Designing a minibinder against a carboxypeptidase regulatory-like domain

The target is a carboxypeptidase regulatory-like domain-containing protein from a Planctomycetota bacterium.

Target sequence: MGLTRRLLWRSTPVLLLLTAVGCGAGTSEDLASVAGRVTCGMKPLAGAVVEFQPLERGGSPSSGTTDENGDYELMYSFDAPGAMVGDHVVRIRTARTDFDDQGNEIQLEERVPAEFNARSTLRRTVEPGDNRFDFDLPLPVD

Starting binder: DEAAERAAIRFIAHVLPRGGDPAYRRAVLEGRLDDPEVLARFLRDAPRASKADRRIRYGLDQFARDPEPFYRVARRHPERIARELRRLLAALQ

Co-folded model of the target and the binder:
């Protein structure tokens, strides 16, 4: 398959760095609902991945991708919505892999400044119950 | 290992009822997800299915980060995907 040959060279680095953080069997985490909206210059930012990484050592992250209205809801795993209760670093990115009509990978460009992802110092505390965190990202400045 | 494969099976099976052409849904039920044309249709349909479903958006992001568990399941265990899809379709009646 042509698609699998292209993907083999890409999968190794991401797997080694990111997939070690898994939702383990027997997890009894105190999860809480987290939702919100991401905008850029007051316009919805669709297709942005919002990641909450717990500050607690060994904590598993939660993530959600914004829809066309800029709305997101975090998932801890495919079957478990929410995020661990506690303090998190928040990262927001638009860079991601997408696929064309033939199944070939397309790498979407990052449109969010590094201080909101790679160099993020955004912090939010997830409390028991329902949490809402909105993010309004600045327009690019020159 | 088993958790990642189970998550992959559930993700694949959840995409197919929502965005799938009936023909490729049938191909998956017949164990043919590893067919390049069928896989390409699945990859096109997952973003469309994700518009209304945060779980599908999550699964798509996980797939994009590390696709190998998903391809491994499709290649080696298509019967597990077909079984899960039948279960989900039966629940929809």
């Amino acid at each position: 398959m042509g698609l699998t040959r292209r993907l083999l060279w890409r999968s190794t680095p991401v797997l080694l760095l990111l997939t070690a953080v898994g939702c383990g069997a027997g997890t009894s985490e105190d999860l809480a609902s987290v939702a919100g909206r991401v905008t850029c210059g007051m316009k919805p930012l669709a297709g942005a991945v919002v990641e909450f990484q717990p500050l607690e050592r060994g904590g598993s992250p939660s993530s959600g991708t914004t829809d066309e209205n800029g709305d997101y809801e975090l998932m801890y795993s495919f079957d478990a919505p929410g995020a661990m209760v506690g303090d998190h670093v928040v990262r927001i990115r638009t860079a991601r892999t997408d696929f064309d009509d033939q199944g070939n990978e397309i790498q979407l460009e990052e449109r969010v400044p590094a201080e909101f992802n790679a160099r993020s110092t955004l912090r939010r505390t997830v409390e028991p119950g329902d949490n809402r965190f909105d993010f309004d990202l600045p327009l690019p400045v020159d | 290992d088993e958790a990642a494969e189970r998550a992959a099976i559930r993700f694949i099976a959840h995409v197919l009822p929502r965005g799938g052409d009936p023909a490729y849904r049938r191909a998956v039920l017949e164990g043919r997800l590893d067919d390049p044309e069928v896989l390409a249709r699945f990859l096109r349909d997952a973003p469309r299915a994700s518009k209304a479903d945060r779980r599908i958006r999550y699964g798509l992001d996980q797939f994009a980060r590390d696709p190998e568990p998903f391809y491994r399941v499709a290649r080696r265990h298509p019967e597990r995907i077909a079984r899960e899809l039948r279960r989900l379709l039966a629940a929809l009646q």

All structures and binding changes here are computed rather than measured, and reflect how a prediction model judges each variant's interface.

The first candidate is Arg65→Asp, in binder helix 4, where the arginine forms a salt bridge with target Glu51 but also lies near the positive target Arg93. Introduced into the binder, it gives a predicted affinity far below that of the starting sequence, which remains the working design. No reliable pose emerges, so the cause is uncertain, but losing the salt bridge may outweigh any relief from repulsion.

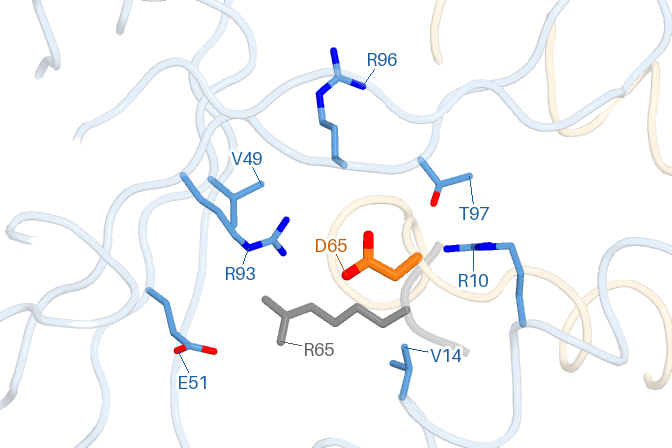
Arg65→Asp overlaid on the earlier pose, with the old side chain gray, the new one orange, and target residues including Glu51 and Arg93 blue. Here and below, any dashes link polar atoms that lie close in one sampled model; a bond that most other predictions lack is treated as absent in the text.

His14→Gln changes a helix 1 residue that rests against target Phe78. If tested, it should come out far behind the working design. The model cannot place this binder with confidence, perhaps because glutamine lacks the ring that histidine offers to Phe78.

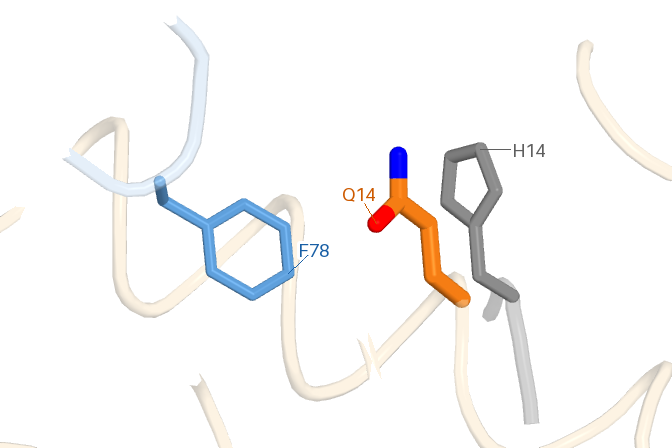
His14→Gln beside target Phe78.

Arg57→Ala shortens a helix 4 side chain that lies against target Thr65 and hydrogen bonds to its backbone. It probably impairs binding severely, by the model's estimate. The pose becomes uncertain, plausibly because a methyl group has neither arginine's reach nor its hydrogen bond donors.

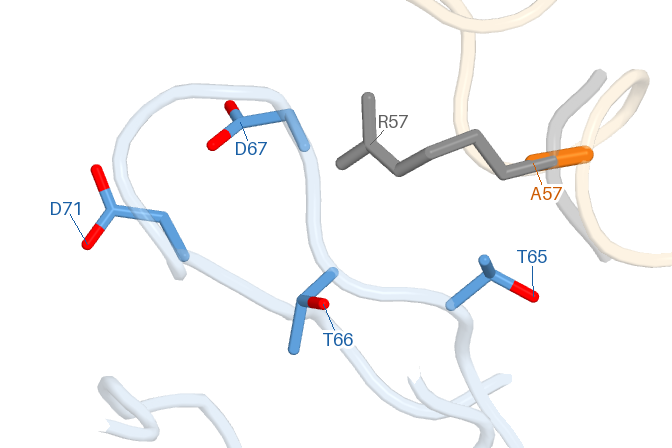
Arg57→Ala near target Thr65, Asp67 and Asp71.

In helix 1, Arg10→Ile replaces a residue that touches target Phe78 and pairs with target Asp79. The predicted affinity is reduced. The binder shifts and Ile10 finds no lasting contact, suggesting that a short hydrophobic branch cannot stand in for the long, charged side chain.

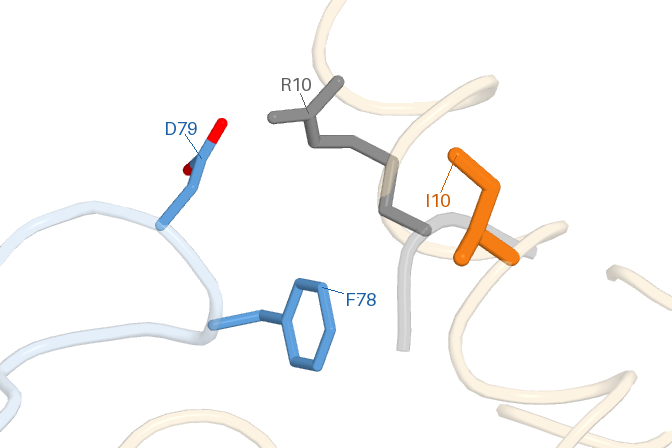
Arg10→Ile with target Phe78 and Asp79.

The next candidate combines Arg57→Thr and Ala64→Tyr in helix 4, where the old residues contact target Thr65 and Thr97, respectively. It is expected to trail the working design. In a shifted pose, Thr57 only grazes Thr65, while Tyr64 meets target Thr97 and Phe99, and binder Phe63 loses its hold on Phe99. The tyrosine may displace its neighbor, though either substitution could be responsible.

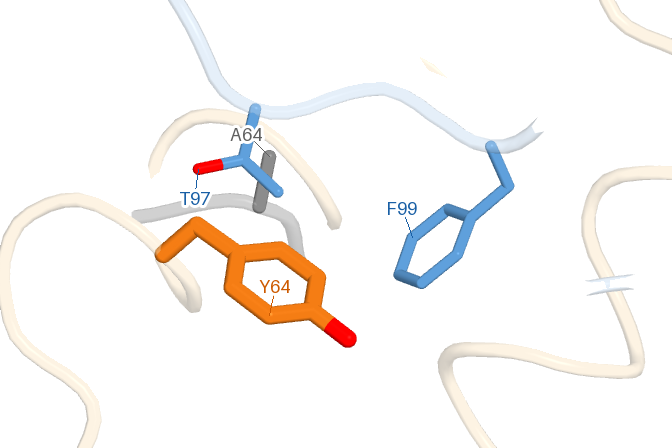
Ala64→Tyr with target Thr97 and Phe99.

Arg57→Leu puts a sizeable hydrophobic group where the arginine bonds to the backbone of target Thr65. It is predicted to weaken binding greatly, and no dependable pose results. Like alanine, leucine has no polar tip, so the arginine's charge or hydrogen bonding seems to matter.

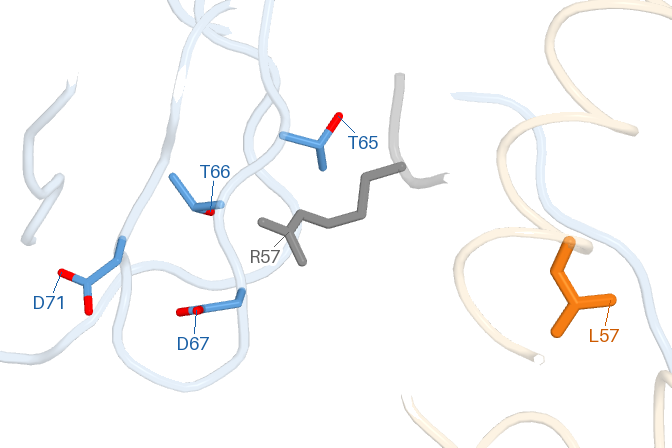
Arg57→Leu overlaid on the earlier pose, near target Thr65 and Asp67.

Tyr58→Leu and Phe63→Tyr come together in helix 4. Tyr58 sits against target Met75, Ser77 and Phe78, and Phe63 against target Phe99. The pair gives a badly compromised predicted affinity, with no trustworthy placement. Removing one ring or adding a hydroxyl to the other could disturb packing, but their effects cannot be separated.

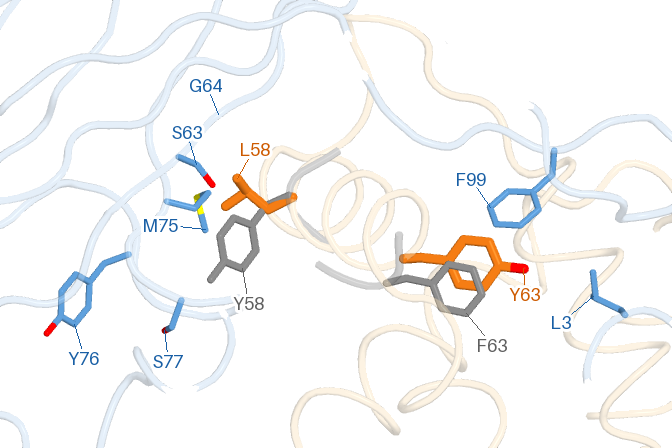
Tyr58→Leu and Phe63→Tyr overlaid on the earlier pose, with target Met75, Ser77 and Phe99.

Phe63→Met alone exchanges the ring touching target Phe99 for a flexible hydrophobic chain. In a test, it should fall well short of the working design. The binding geometry is unresolved, but the result hints that phenylalanine's particular shape counts here beyond simple greasiness.

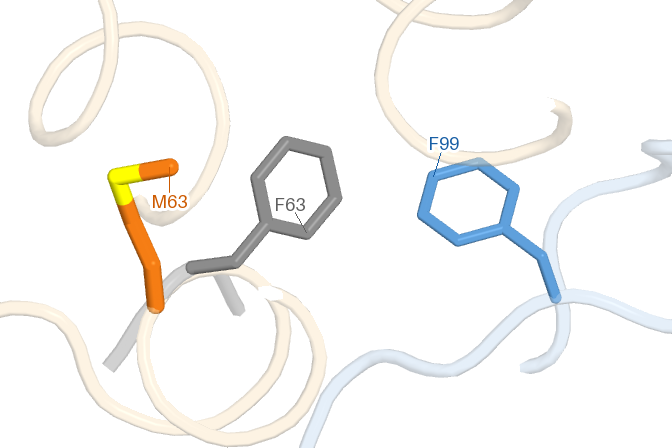
Phe63→Met beside target Phe99.

Arg54→Phe alters a helix 4 residue that lies along target Glu73 and Met75 and forms a salt bridge with the glutamate. It is expected to cost a great deal of binding. The model settles on no clear pose, possibly because a neutral ring cannot replace the charge pair.

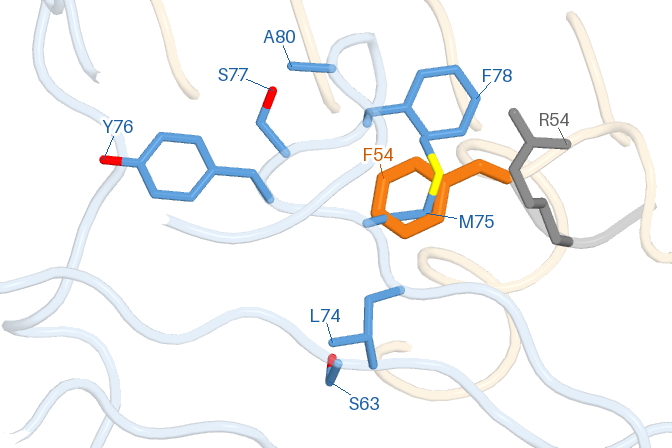
Arg54→Phe overlaid on the earlier pose, near target Met75, Tyr76 and Phe78.

Arg44→Phe and Phe63→Asn change a helix 3 residue that just brushes target Asp101 and the helix 4 ring that meets target Phe99. Together they give a much lower computed affinity and an uncertain pose. A small polar amide seems a poor partner for Phe99, although the substitution at position 44 may share the blame.

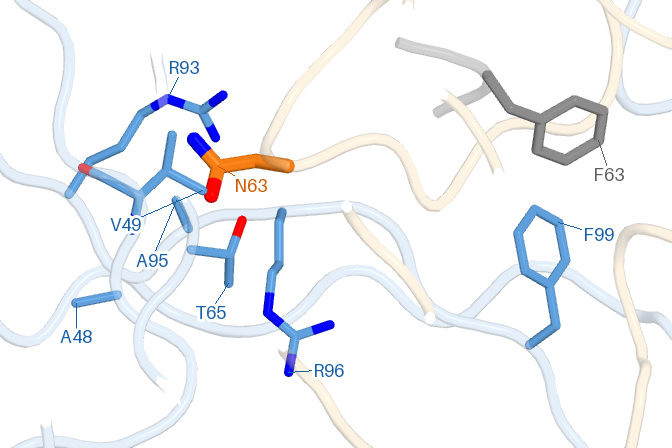
Phe63→Asn overlaid on the earlier pose, with target Arg93, Arg96 and Phe99.

Arg54→Tyr replaces the partner of target Glu73, alongside Asp34→Val at a binder loop position with no consistent target contact. This candidate should land far behind the working design, and its placement is unclear. The loop substitution may contribute, but the results with both aromatics fit a need for positive charge at position 54.

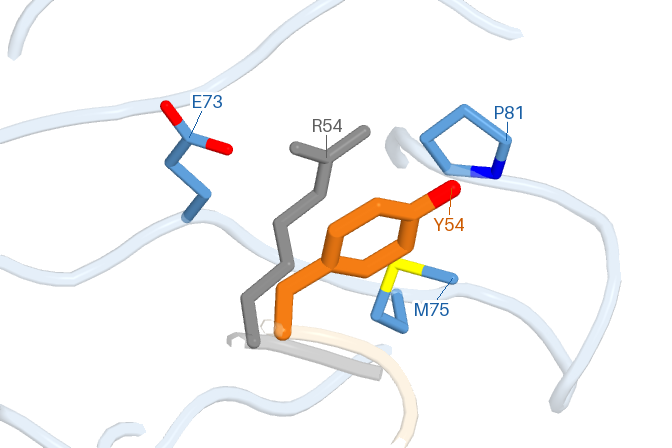
Arg54→Tyr overlaid on the earlier pose, with target Glu73, Met75 and Pro81.

Asp61→Thr changes the helix 4 residue that forms a salt bridge with target Arg93. It is predicted to impair binding sharply. No convincing pose is found, perhaps because the neutral hydroxyl cannot hold the target arginine as a carboxylate does.

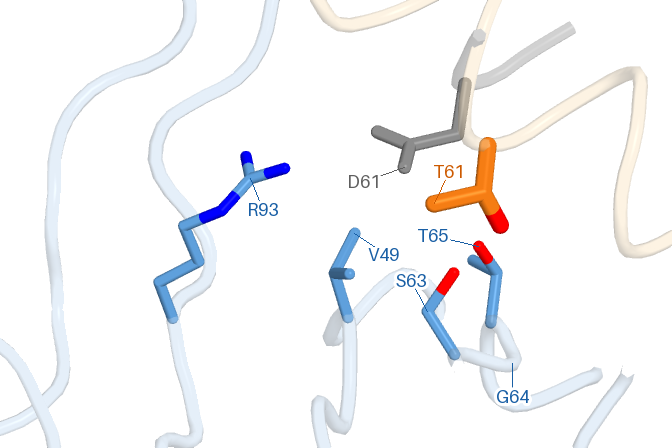
Asp61→Thr overlaid on the earlier pose, near target Ser63, Thr65 and Arg93.

Arg10→Glu reverses the charge of the helix 1 residue that contacts target Phe78 and Asp79. The modelled affinity drops steeply, and the binder has no well-defined position. Glutamate would likely repel Asp79, which may explain a larger penalty than with the neutral isoleucine.

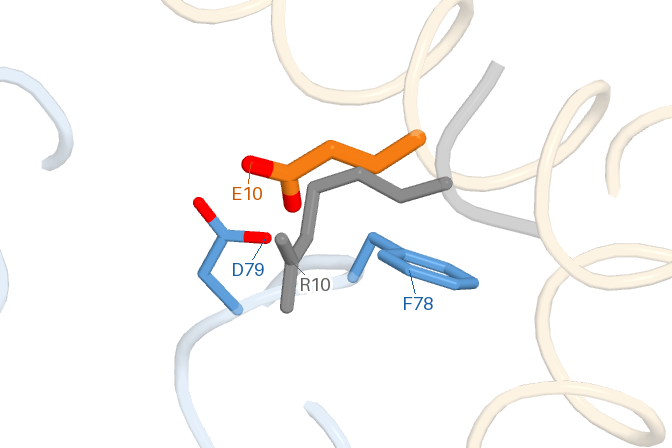
Arg10→Glu with target Phe78 and Asp79.

Arg65→Glu returns to the helix 4 position paired with target Glu51 and close to target Arg93. If tested, it should rank far below the working design. The pose is again uncertain, but since both acids fare alike, charge seems a likelier cause than side chain length.

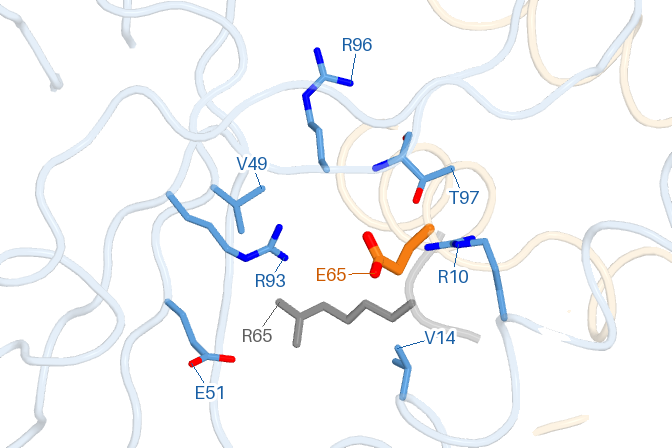
Arg65→Glu overlaid on the earlier pose, with target Glu51 and Arg93.

Pro47→Ala in helix 3 comes with Asp66→Asn in a binder loop, and neither old residue keeps steady contact with the target. The pair is predicted to improve binding greatly, and both substitutions enter the working design. The binder shifts, with Ala47 settling against target Phe99 and binder Arg48 against target Asp101. Binder Arg57 trades its hydrogen bond to target Thr65 for a salt bridge with target Asp98, despite approaching the positive target Arg96. The salt bridges from binder Asp61 to target Arg93 and binder Arg65 to target Glu51 disappear. Removing proline may let helix 3 form more regularly and meet the target, while removing a negative charge may suit this acidic surface, but neither substitution is tested alone.

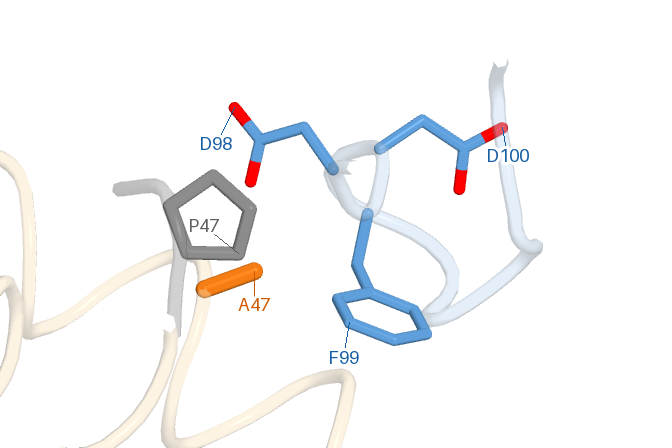
Pro47→Ala with target Asp98, Phe99 and Asp100.

Gln62→Tyr enlarges a helix 4 residue that only skims target Ser63. Introduced into the new working design, it lowers the predicted affinity. Tyr62 reaches target Cys23 and the pose moves: binder Arg57 returns to the backbone of target Thr65 and gives up target Asp98. The ring may draw the binder into a less favorable arrangement, despite a new salt bridge between binder Arg48 and target Asp101.

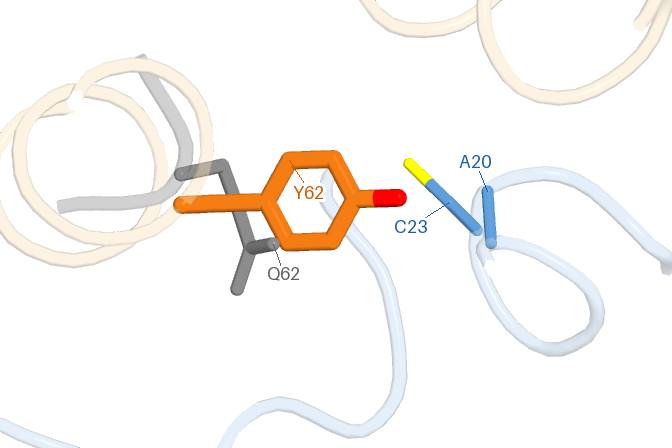
Gln62→Tyr near target Ala20 and Cys23, with the old binder overlaid on the new pose.

Ala40→Trp and Arg44→His both lie in helix 3, where the alanine grazes target Gln102 and the arginine rests against it. The candidate should come out behind the working design. Trp40 and His44 hydrogen bond to the backbones of target Gln102 and Asp101, respectively, but the pose shifts. Binder Arg48 loses its bond to the Asp101 backbone, and binder Phe63 leaves target Phe99. The new contacts apparently do not repay those losses, and either substitution could be the cause.

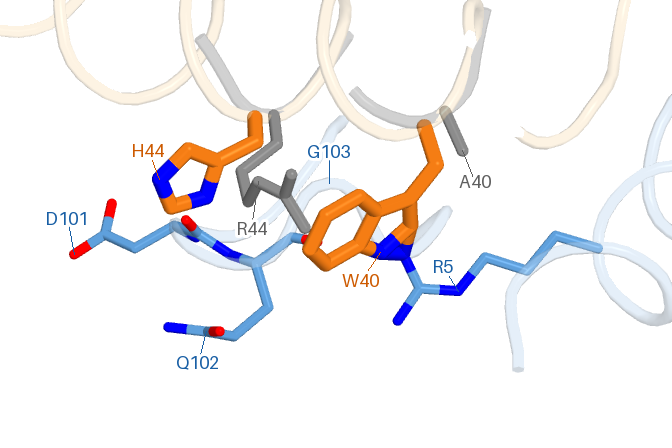
Ala40→Trp and Arg44→His near target Asp101 and Gln102, with the old binder overlaid on the new pose.

Leu43→Ala trims a helix 3 side chain that touches target Phe99. It is expected to strengthen binding, and it joins the working design. Ala43 still meets Phe99, and salt bridges appear between binder Arg6 and target Asp79 and between binder Asp61 and target Arg96. The smaller side chain may let the surfaces fit together more closely.

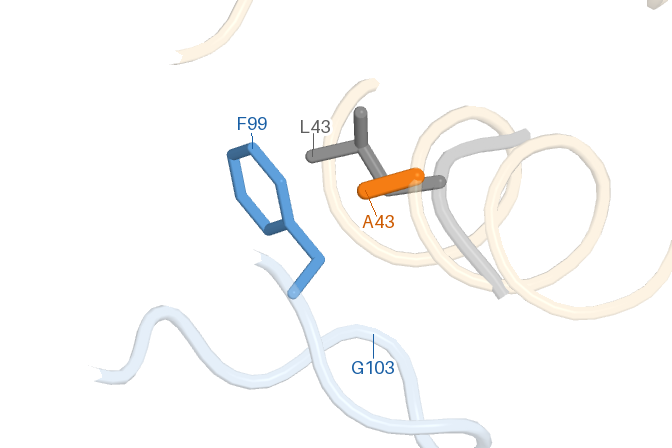
Leu43→Ala with target Phe99 and Gly103.

The best design overall carries Leu43→Ala, Pro47→Ala and Asp66→Asn. It is predicted to bind far better than the starting binder, with a confidently modelled interface.

Final binder: DEAAERAAIRFIAHVLPRGGDPAYRRAVLEGRLDDPEVLARFARDAARASKADRRIRYGLDQFARNPEPFYRVARRHPERIARELRRLLAALQ

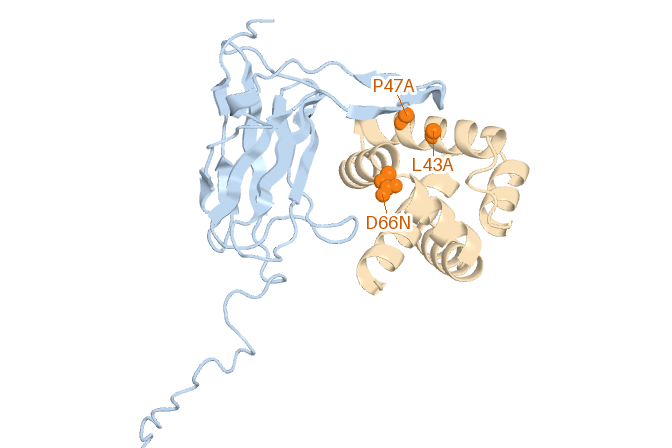
The final complex, with the target pale blue, the binder pale orange, and the side chains that differ from the start as orange spheres.

The predictions favor a binder built around two target rings, Phe78 and Phe99. Binder Arg10, Phe11, His14, Arg55 and Tyr58 gather at Phe78, with Tyr58 also covering target Met75 and Ser77. At Phe99, they favor phenylalanine at binder position 63, supported by Leu60 and small alanines at 43, 47 and 64.

Around these patches, the acidic target appears to want long, positive side chains. Binder Arg6, Arg10 and Arg55 pair with target Asp79, binder Lys51 with target Asp101, binder Arg54 with target Asp67, and binder Arg57 with target Asp98. Position 61 instead favors an acid, facing a target arginine. The predictions argue against replacing the arginines at 10, 54 and 57, putting an acid at 65, or removing the rings at 14 and 63. They also discourage bulky aromatics at the edges, since candidates carrying them at 40, 62 or 64 gain local contacts but shift the pose and lose others.